Mutations at the interface of a nanobody designed against Vibrio YcgF

The starting design is a nanobody (VHH) modelled against the blue light- and temperature-regulated antirepressor YcgF from Vibrio, which it meets with all three CDR loops and part of its framework. Every structure and outcome here is a computed prediction, not a laboratory measurement.

Target: MIRLLYYSKVSREMTMMDLKGILDVARKNNHQRGITGMLCFDNEYFLQILEGEPTTVSELFLIIGNDERHHDVTIMSVQSVEKRAFGEWNIGYAGSSEALQTQLAALMIDTFDPTVLNNKQAAALLYELSKTQTSL

Starting binder: QVQLVESGGGLVQAGGSLRLSCAASGSISSNAFWGWYRQAPGKQRELVAAINGNGRADYADSVKGRFTLSRDNAKNTVYLQMNSLKPEDTAVYYCNVDDLNEYWGQGTQVTVSS

Numbering is sequential along each chain, not by an antibody scheme. Binder CDR2 gathers around target Met16, while Phe33 of CDR1 lies between the Met16 helix and target Tyr93. Acidic CDR3 residues face target Lys20 and Arg27, and the loop's tip reaches the target's C-terminal end. Each round mutates the parent sequence, the best binder so far, and is compared with it.

Round 1 tests Phe33Tyr/Tyr59Leu. Phe33 rests against target Met16, Leu19, Lys20, Leu23 and Tyr93, while Tyr59 in CDR2 grazes target Met17. Predicted binding deteriorates sharply, and no reliable pose emerges. A hydroxyl may be unwelcome in this largely nonpolar patch, although either mutation could be responsible.

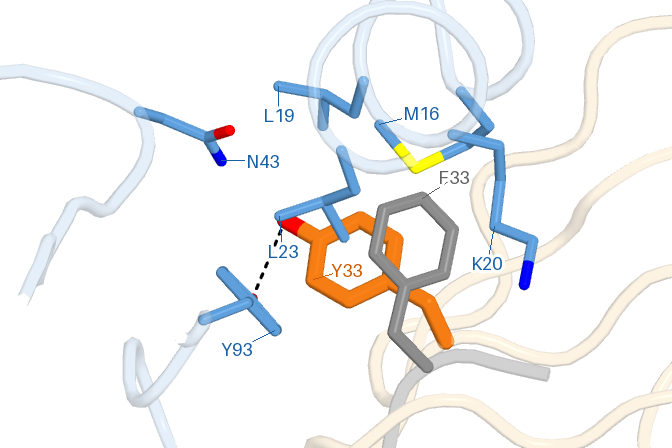
Phe33Tyr (old side chain gray, new orange) among target residues (blue) including Met16, Leu19, Leu23 and Tyr93. In every panel, a dashed line is a polar contact in that particular model; the text counts only contacts that most of the models share.

Round 2 tests Phe33Tyr/Tyr59Phe at the same contacts. The pair is a predicted loss for binding, and placement is again uncertain. The smaller penalty suggests that position 59 prefers a ring to leucine, while the shared Tyr33 remains a suspect.

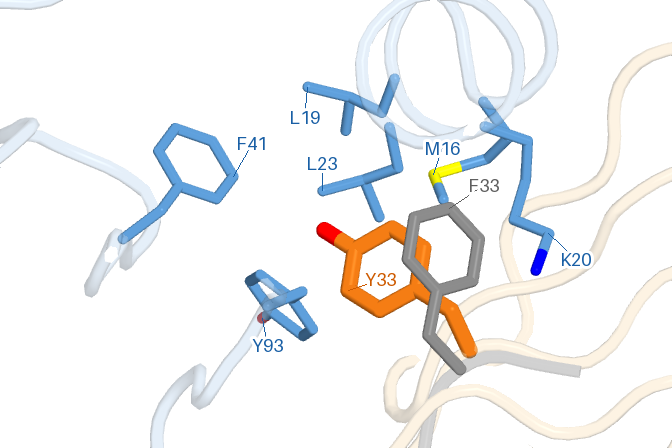
Phe33Tyr with target Met16, Leu19, Leu23, Phe41 and Tyr93.

Round 3 makes Ala50Asp in CDR2, where alanine sits against target Met16. Introduced into the parent sequence, it produces a large loss in computed binding. No dependable pose results, plausibly because a carboxylate is costly to bury beside methionine.

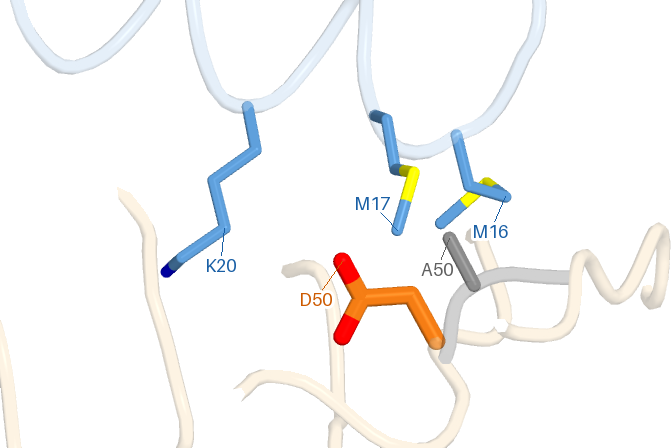
Ala50Asp with target Met16, Met17 and Lys20.

Round 4, Phe33Trp/Gly35Asp, changes the ring in the nonpolar patch and a CDR1 glycine that skims target Lys20. Compared with the parent sequence, it produces much looser predicted binding. The complex is poorly defined, and crowding by either larger side chain is a possible cause.

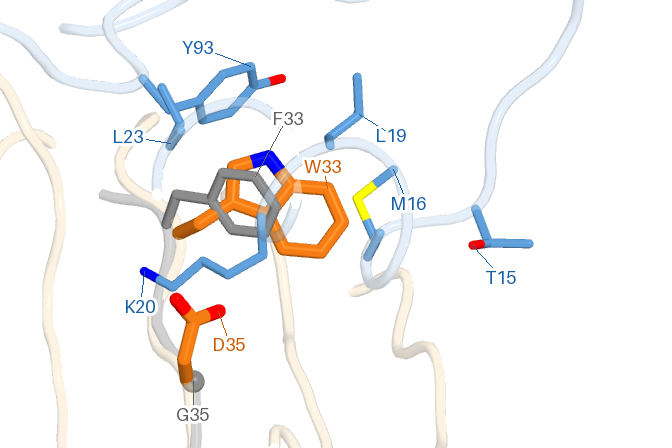
Phe33Trp/Gly35Asp, laid onto the parent pose, with target Met16, Leu19, Lys20, Leu23 and Tyr93.

Round 5 makes Asp58Glu in CDR2. The aspartate contacts target Thr15 and Met16 and hydrogen-bonds to the latter's backbone. Predicted affinity slips, and the binder has no settled placement. An extra methylene probably carries the carboxylate past its backbone partner.

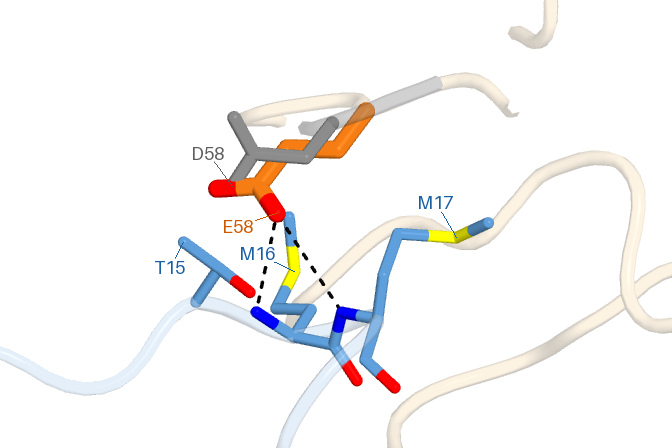
Asp58Glu with target Thr15, Met16 and Met17.

Round 6 makes Glu102Leu in CDR3, replacing an acid that forms a salt bridge with target Arg27 but lies near target Asp24. Modelled engagement persists essentially unchanged, and the starting design remains the parent sequence. Leucine still leans on Arg27, so relief from repulsion may offset the lost salt bridge.

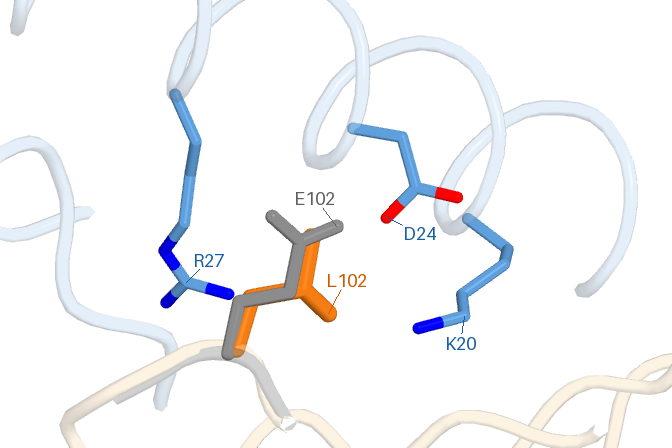
Glu102Leu, with the old binder laid onto the new pose, beside target Lys20, Asp24 and Arg27.

Round 7 tests Leu100Asn/Asn101Met at the CDR3 tip. Leu100 contacts target Ala94, Leu129, Thr132 and Gln133, and Asn101 also touches that glutamine. Predicted binding improves, and both mutations are carried forward. Asn100 hydrogen-bonds to the backbone of target Ser130 and, through its own backbone, to target Trp89, while Met101 makes little contact. Binder Asn54 gains contacts with target Ser96 and Ser97 as binder Asn31 loses some with Ser96. The new hydrogen bonds may explain the gain, though neither mutation is tested alone.

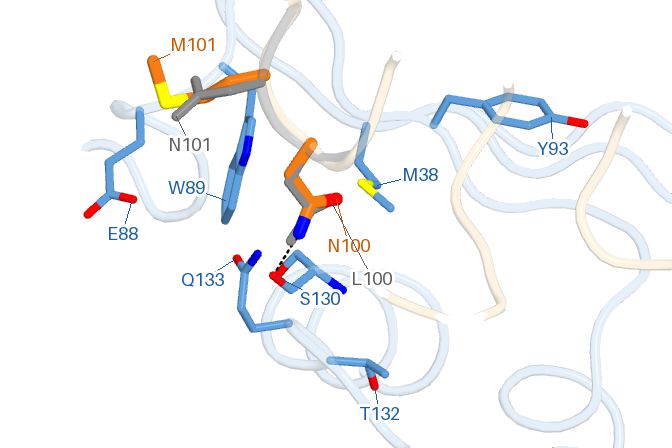
Leu100Asn/Asn101Met, with the old binder laid onto the new pose, near target Glu88, Trp89, Ser130 and Gln133.

Round 8 tests Phe33Leu/Met101Asp. Phe33 occupies the nonpolar patch, and Met101 brushes target Glu88 and Trp89. The pair produces tighter predicted binding and enters the parent sequence. Leu33 keeps the ring's contacts except target Leu23, which binder Asp98 now touches, and Asp101 lies at the edge of target Arg27 and Trp89. A compact hydrophobe and an acid near arginine could each contribute.

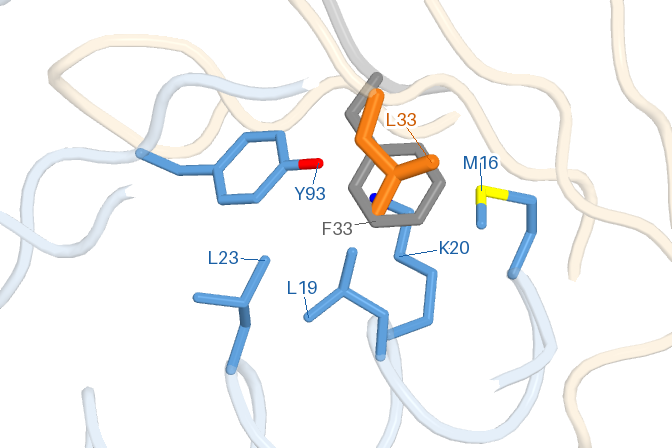
Phe33Leu with target Met16, Leu19, Lys20, Leu23 and Tyr93.

Round 9 tests Tyr59Gln/Asp99Glu. Tyr59 lightly touches target Met17, while Asp99 in CDR3 contacts target Gln133 and pairs backbone to backbone with target Tyr93. Computed affinity slips. The backbone bond and the Met17 contact survive, but binder positions 99 and 29 both lose Gln133. That change, or removal of the ring at 59, may be the cause.

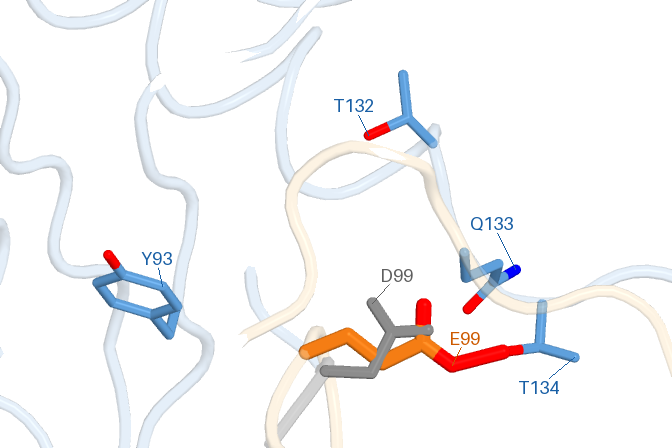
Asp99Glu with target Tyr93, Thr132, Gln133 and Thr134.

Round 10 makes Ile51Tyr at a CDR2 position that scarcely reaches target Met16. Modelled engagement wanes. Tyrosine is equally peripheral, but binder Asn31 and Asn54 lose their packing against target Ala94 and Ser96, respectively, suggesting an indirect shift of the loops.

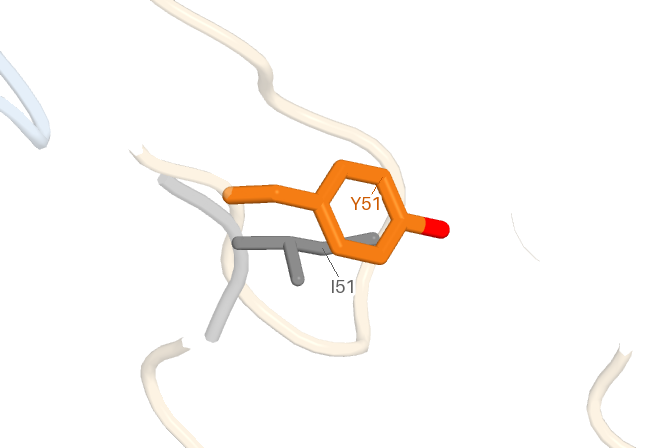
Ile51Tyr, with no target residue close enough to be drawn.

Round 11 makes Asn52Ile in CDR2, where asparagine lies against target Met16. Predicted binding deteriorates markedly. Isoleucine retains that contact, while binder Asn31 and Asn54 lose the same packing as in round 10. Asparagine may support the CDR2 turn, but the contacts do not explain the size of the loss.

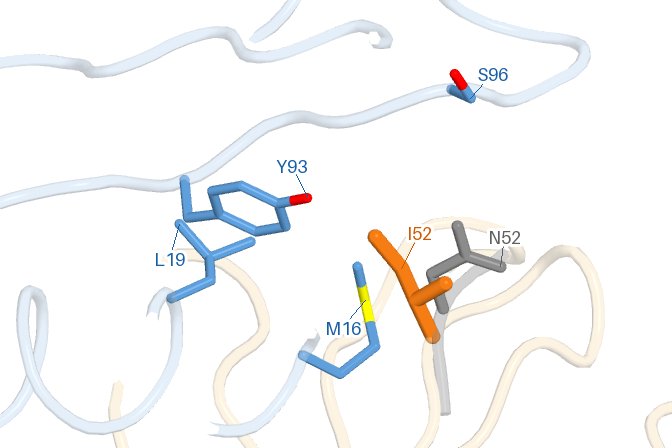
Asn52Ile with target Met16, Leu19, Tyr93 and Ser96.

Round 12 makes Glu102Asp, shortening the acid that lies by target Arg27 and Asp24. It is a predicted gain for binding and is carried forward. Asp102 keeps the Arg27 salt bridge, clears Asp24 and hydrogen-bonds to target Asn90, while binder Asp101 now also pairs with Arg27. Unlike leucine in round 6, aspartate appears to remove the repulsion without sacrificing the attraction.

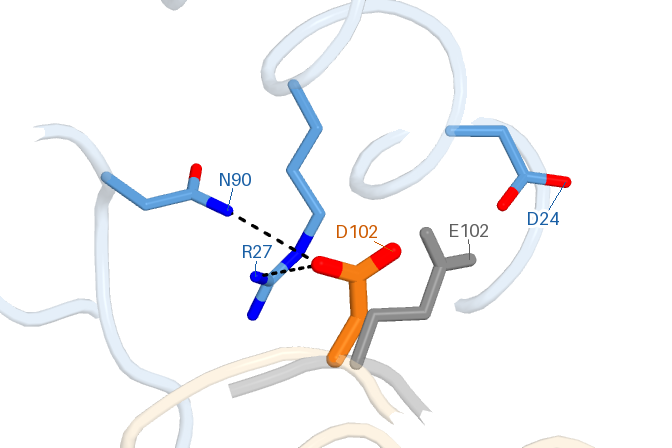
Glu102Asp with target Asp24, Arg27 and Asn90.

Round 13 tests Asp58His/Asp102Tyr. Asp58 bonds to the backbone of target Met16, and Asp102 to target Arg27 and Asn90. In the parent sequence, the pair produces a large loss in computed binding. No trustworthy pose remains, perhaps because anchoring carboxylates are removed from both sides of the interface.

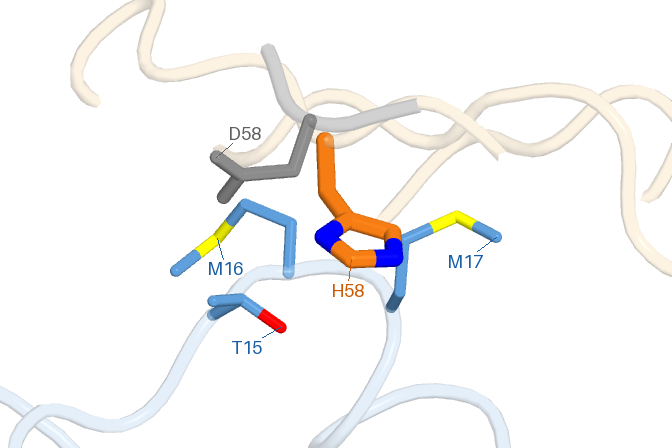
Asp58His, laid onto the parent pose, with target Thr15, Met16 and Met17.

Round 14 makes Ser30Lys in CDR1, where serine skirts target Ser96, Ser97 and Ala99. Predicted binding is far looser. Lysine keeps only a glancing contact with Ser97. A long cationic chain may fit poorly here, although the contacts offer little explanation.

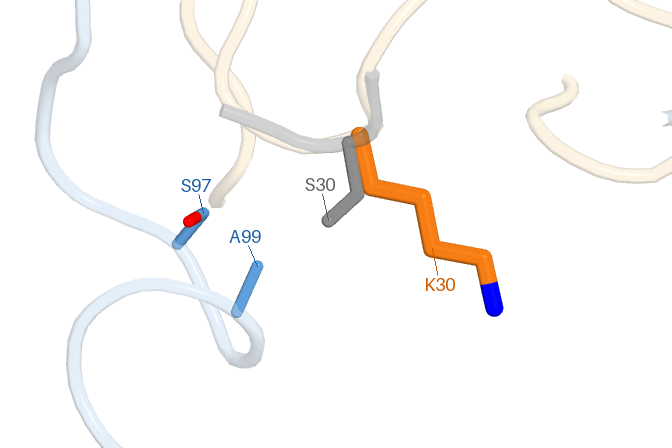
Ser30Lys with target Ser97 and Ala99.

Round 15 tests Ile51Thr/Asp98Glu. Ile51 is marginal to target Met16, whereas Asp98 in CDR3 bridges target Lys20 and Arg27 and touches Leu23. Expected affinity falls steeply. Thr51 has no stable contact, and Glu98 keeps Arg27 and Leu23 but loses Lys20, which also loses its bond to the backbone of binder Leu33. Disruption around this lysine is a likely cause, though Thr51 may contribute.

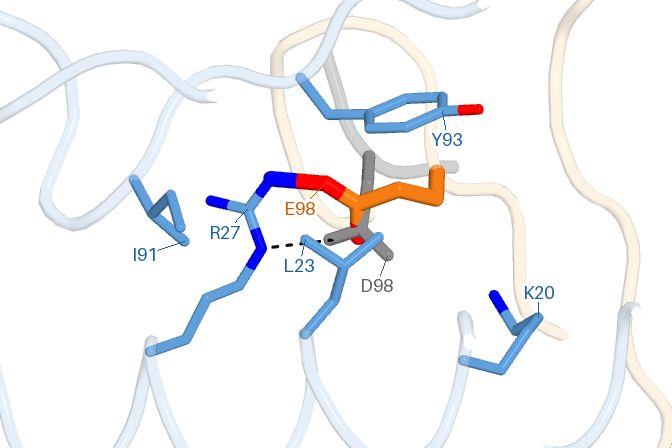
Asp98Glu with target Lys20, Leu23, Arg27, Ile91 and Tyr93.

Round 16 tests Leu33Val/Asn96Glu. Leu33 contacts target Met16, Leu19, Lys20 and Tyr93, and Asn96 in CDR3 hydrogen-bonds to that lysine. Modelled engagement wanes greatly. Valine no longer reaches Met16 or Leu19, and Glu96 gains a Lys20 salt bridge but approaches target Asp24, as does binder Asp102. Backbone bonds to target Gly95 and Ser96 also disappear. These costs probably outweigh the new ion pair.

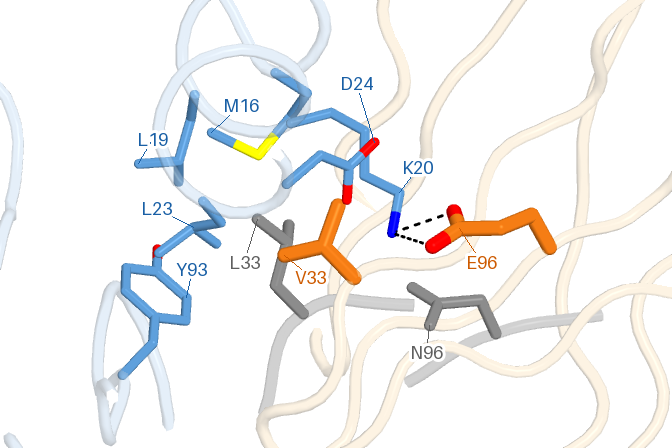
Leu33Val/Asn96Glu with target Met16, Leu19, Lys20, Asp24 and Tyr93.

Round 17 tests Asp58Tyr/Asn100Gln, replacing residues that hydrogen-bond to the backbones of target Met16 and Ser130, respectively. Predicted binding deteriorates severely, leaving no credible pose. The mutations cannot be separated, but every variant lacking Asp58 fares worse, consistent with a need for a short acid there.

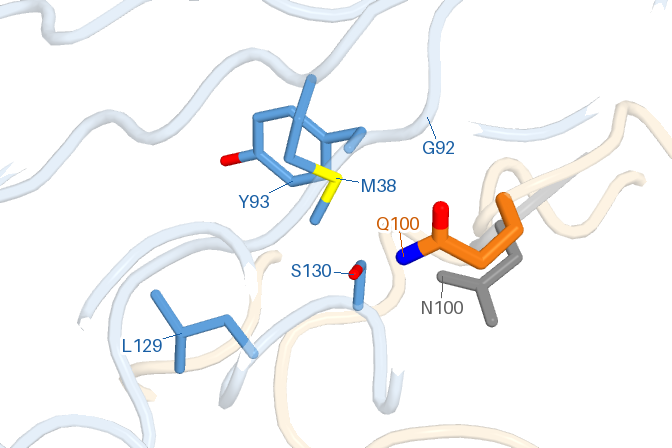
Asn100Gln, laid onto the parent pose, with target Met38, Tyr93, Leu129 and Ser130.

The best design is the one from round 12, which differs from the start by Phe33Leu/Leu100Asn/Asn101Asp/Glu102Asp. Its predicted binding is far better than that of the starting design, and its interface is modelled with confidence.

Final binder: QVQLVESGGGLVQAGGSLRLSCAASGSISSNALWGWYRQAPGKQRELVAAINGNGRADYADSVKGRFTLSRDNAKNTVYLQMNSLKPEDTAVYYCNVDDNDDYWGQGTQVTVSS

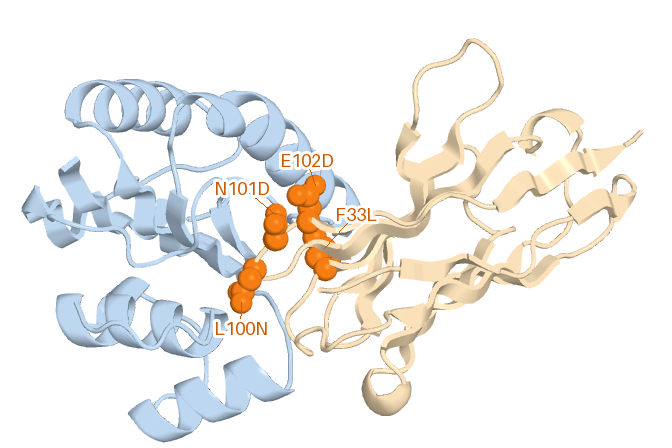
The final complex, with the target pale blue, the binder pale orange and side chains that differ from the start as orange spheres.

The predictions favor a binder that covers the target's nonpolar patch and meets the nearby charges with short polar side chains. At binder position 33, leucine suits target Met16, Leu19 and Tyr93, whereas tyrosine, tryptophan and valine appear only in losing pairs. Around target Met16, the preferred binder residues are a small, uncharged Ala50, Asn52, and Asp58 for the backbone bond. In CDR3, neutral Asn96 and aspartates at 98, 101 and 102 serve target Lys20 and Arg27, while binder Asp99 and Asn100 hold the backbone of target Tyr93 and Ser130.

The predictions disfavor lengthening these aspartates to glutamate, adding negative charge near target Asp24, and placing an acid at binder position 50. They also favor keeping binder Ser30, Ile51 and probably Tyr59, even though these residues make little direct contact with the target.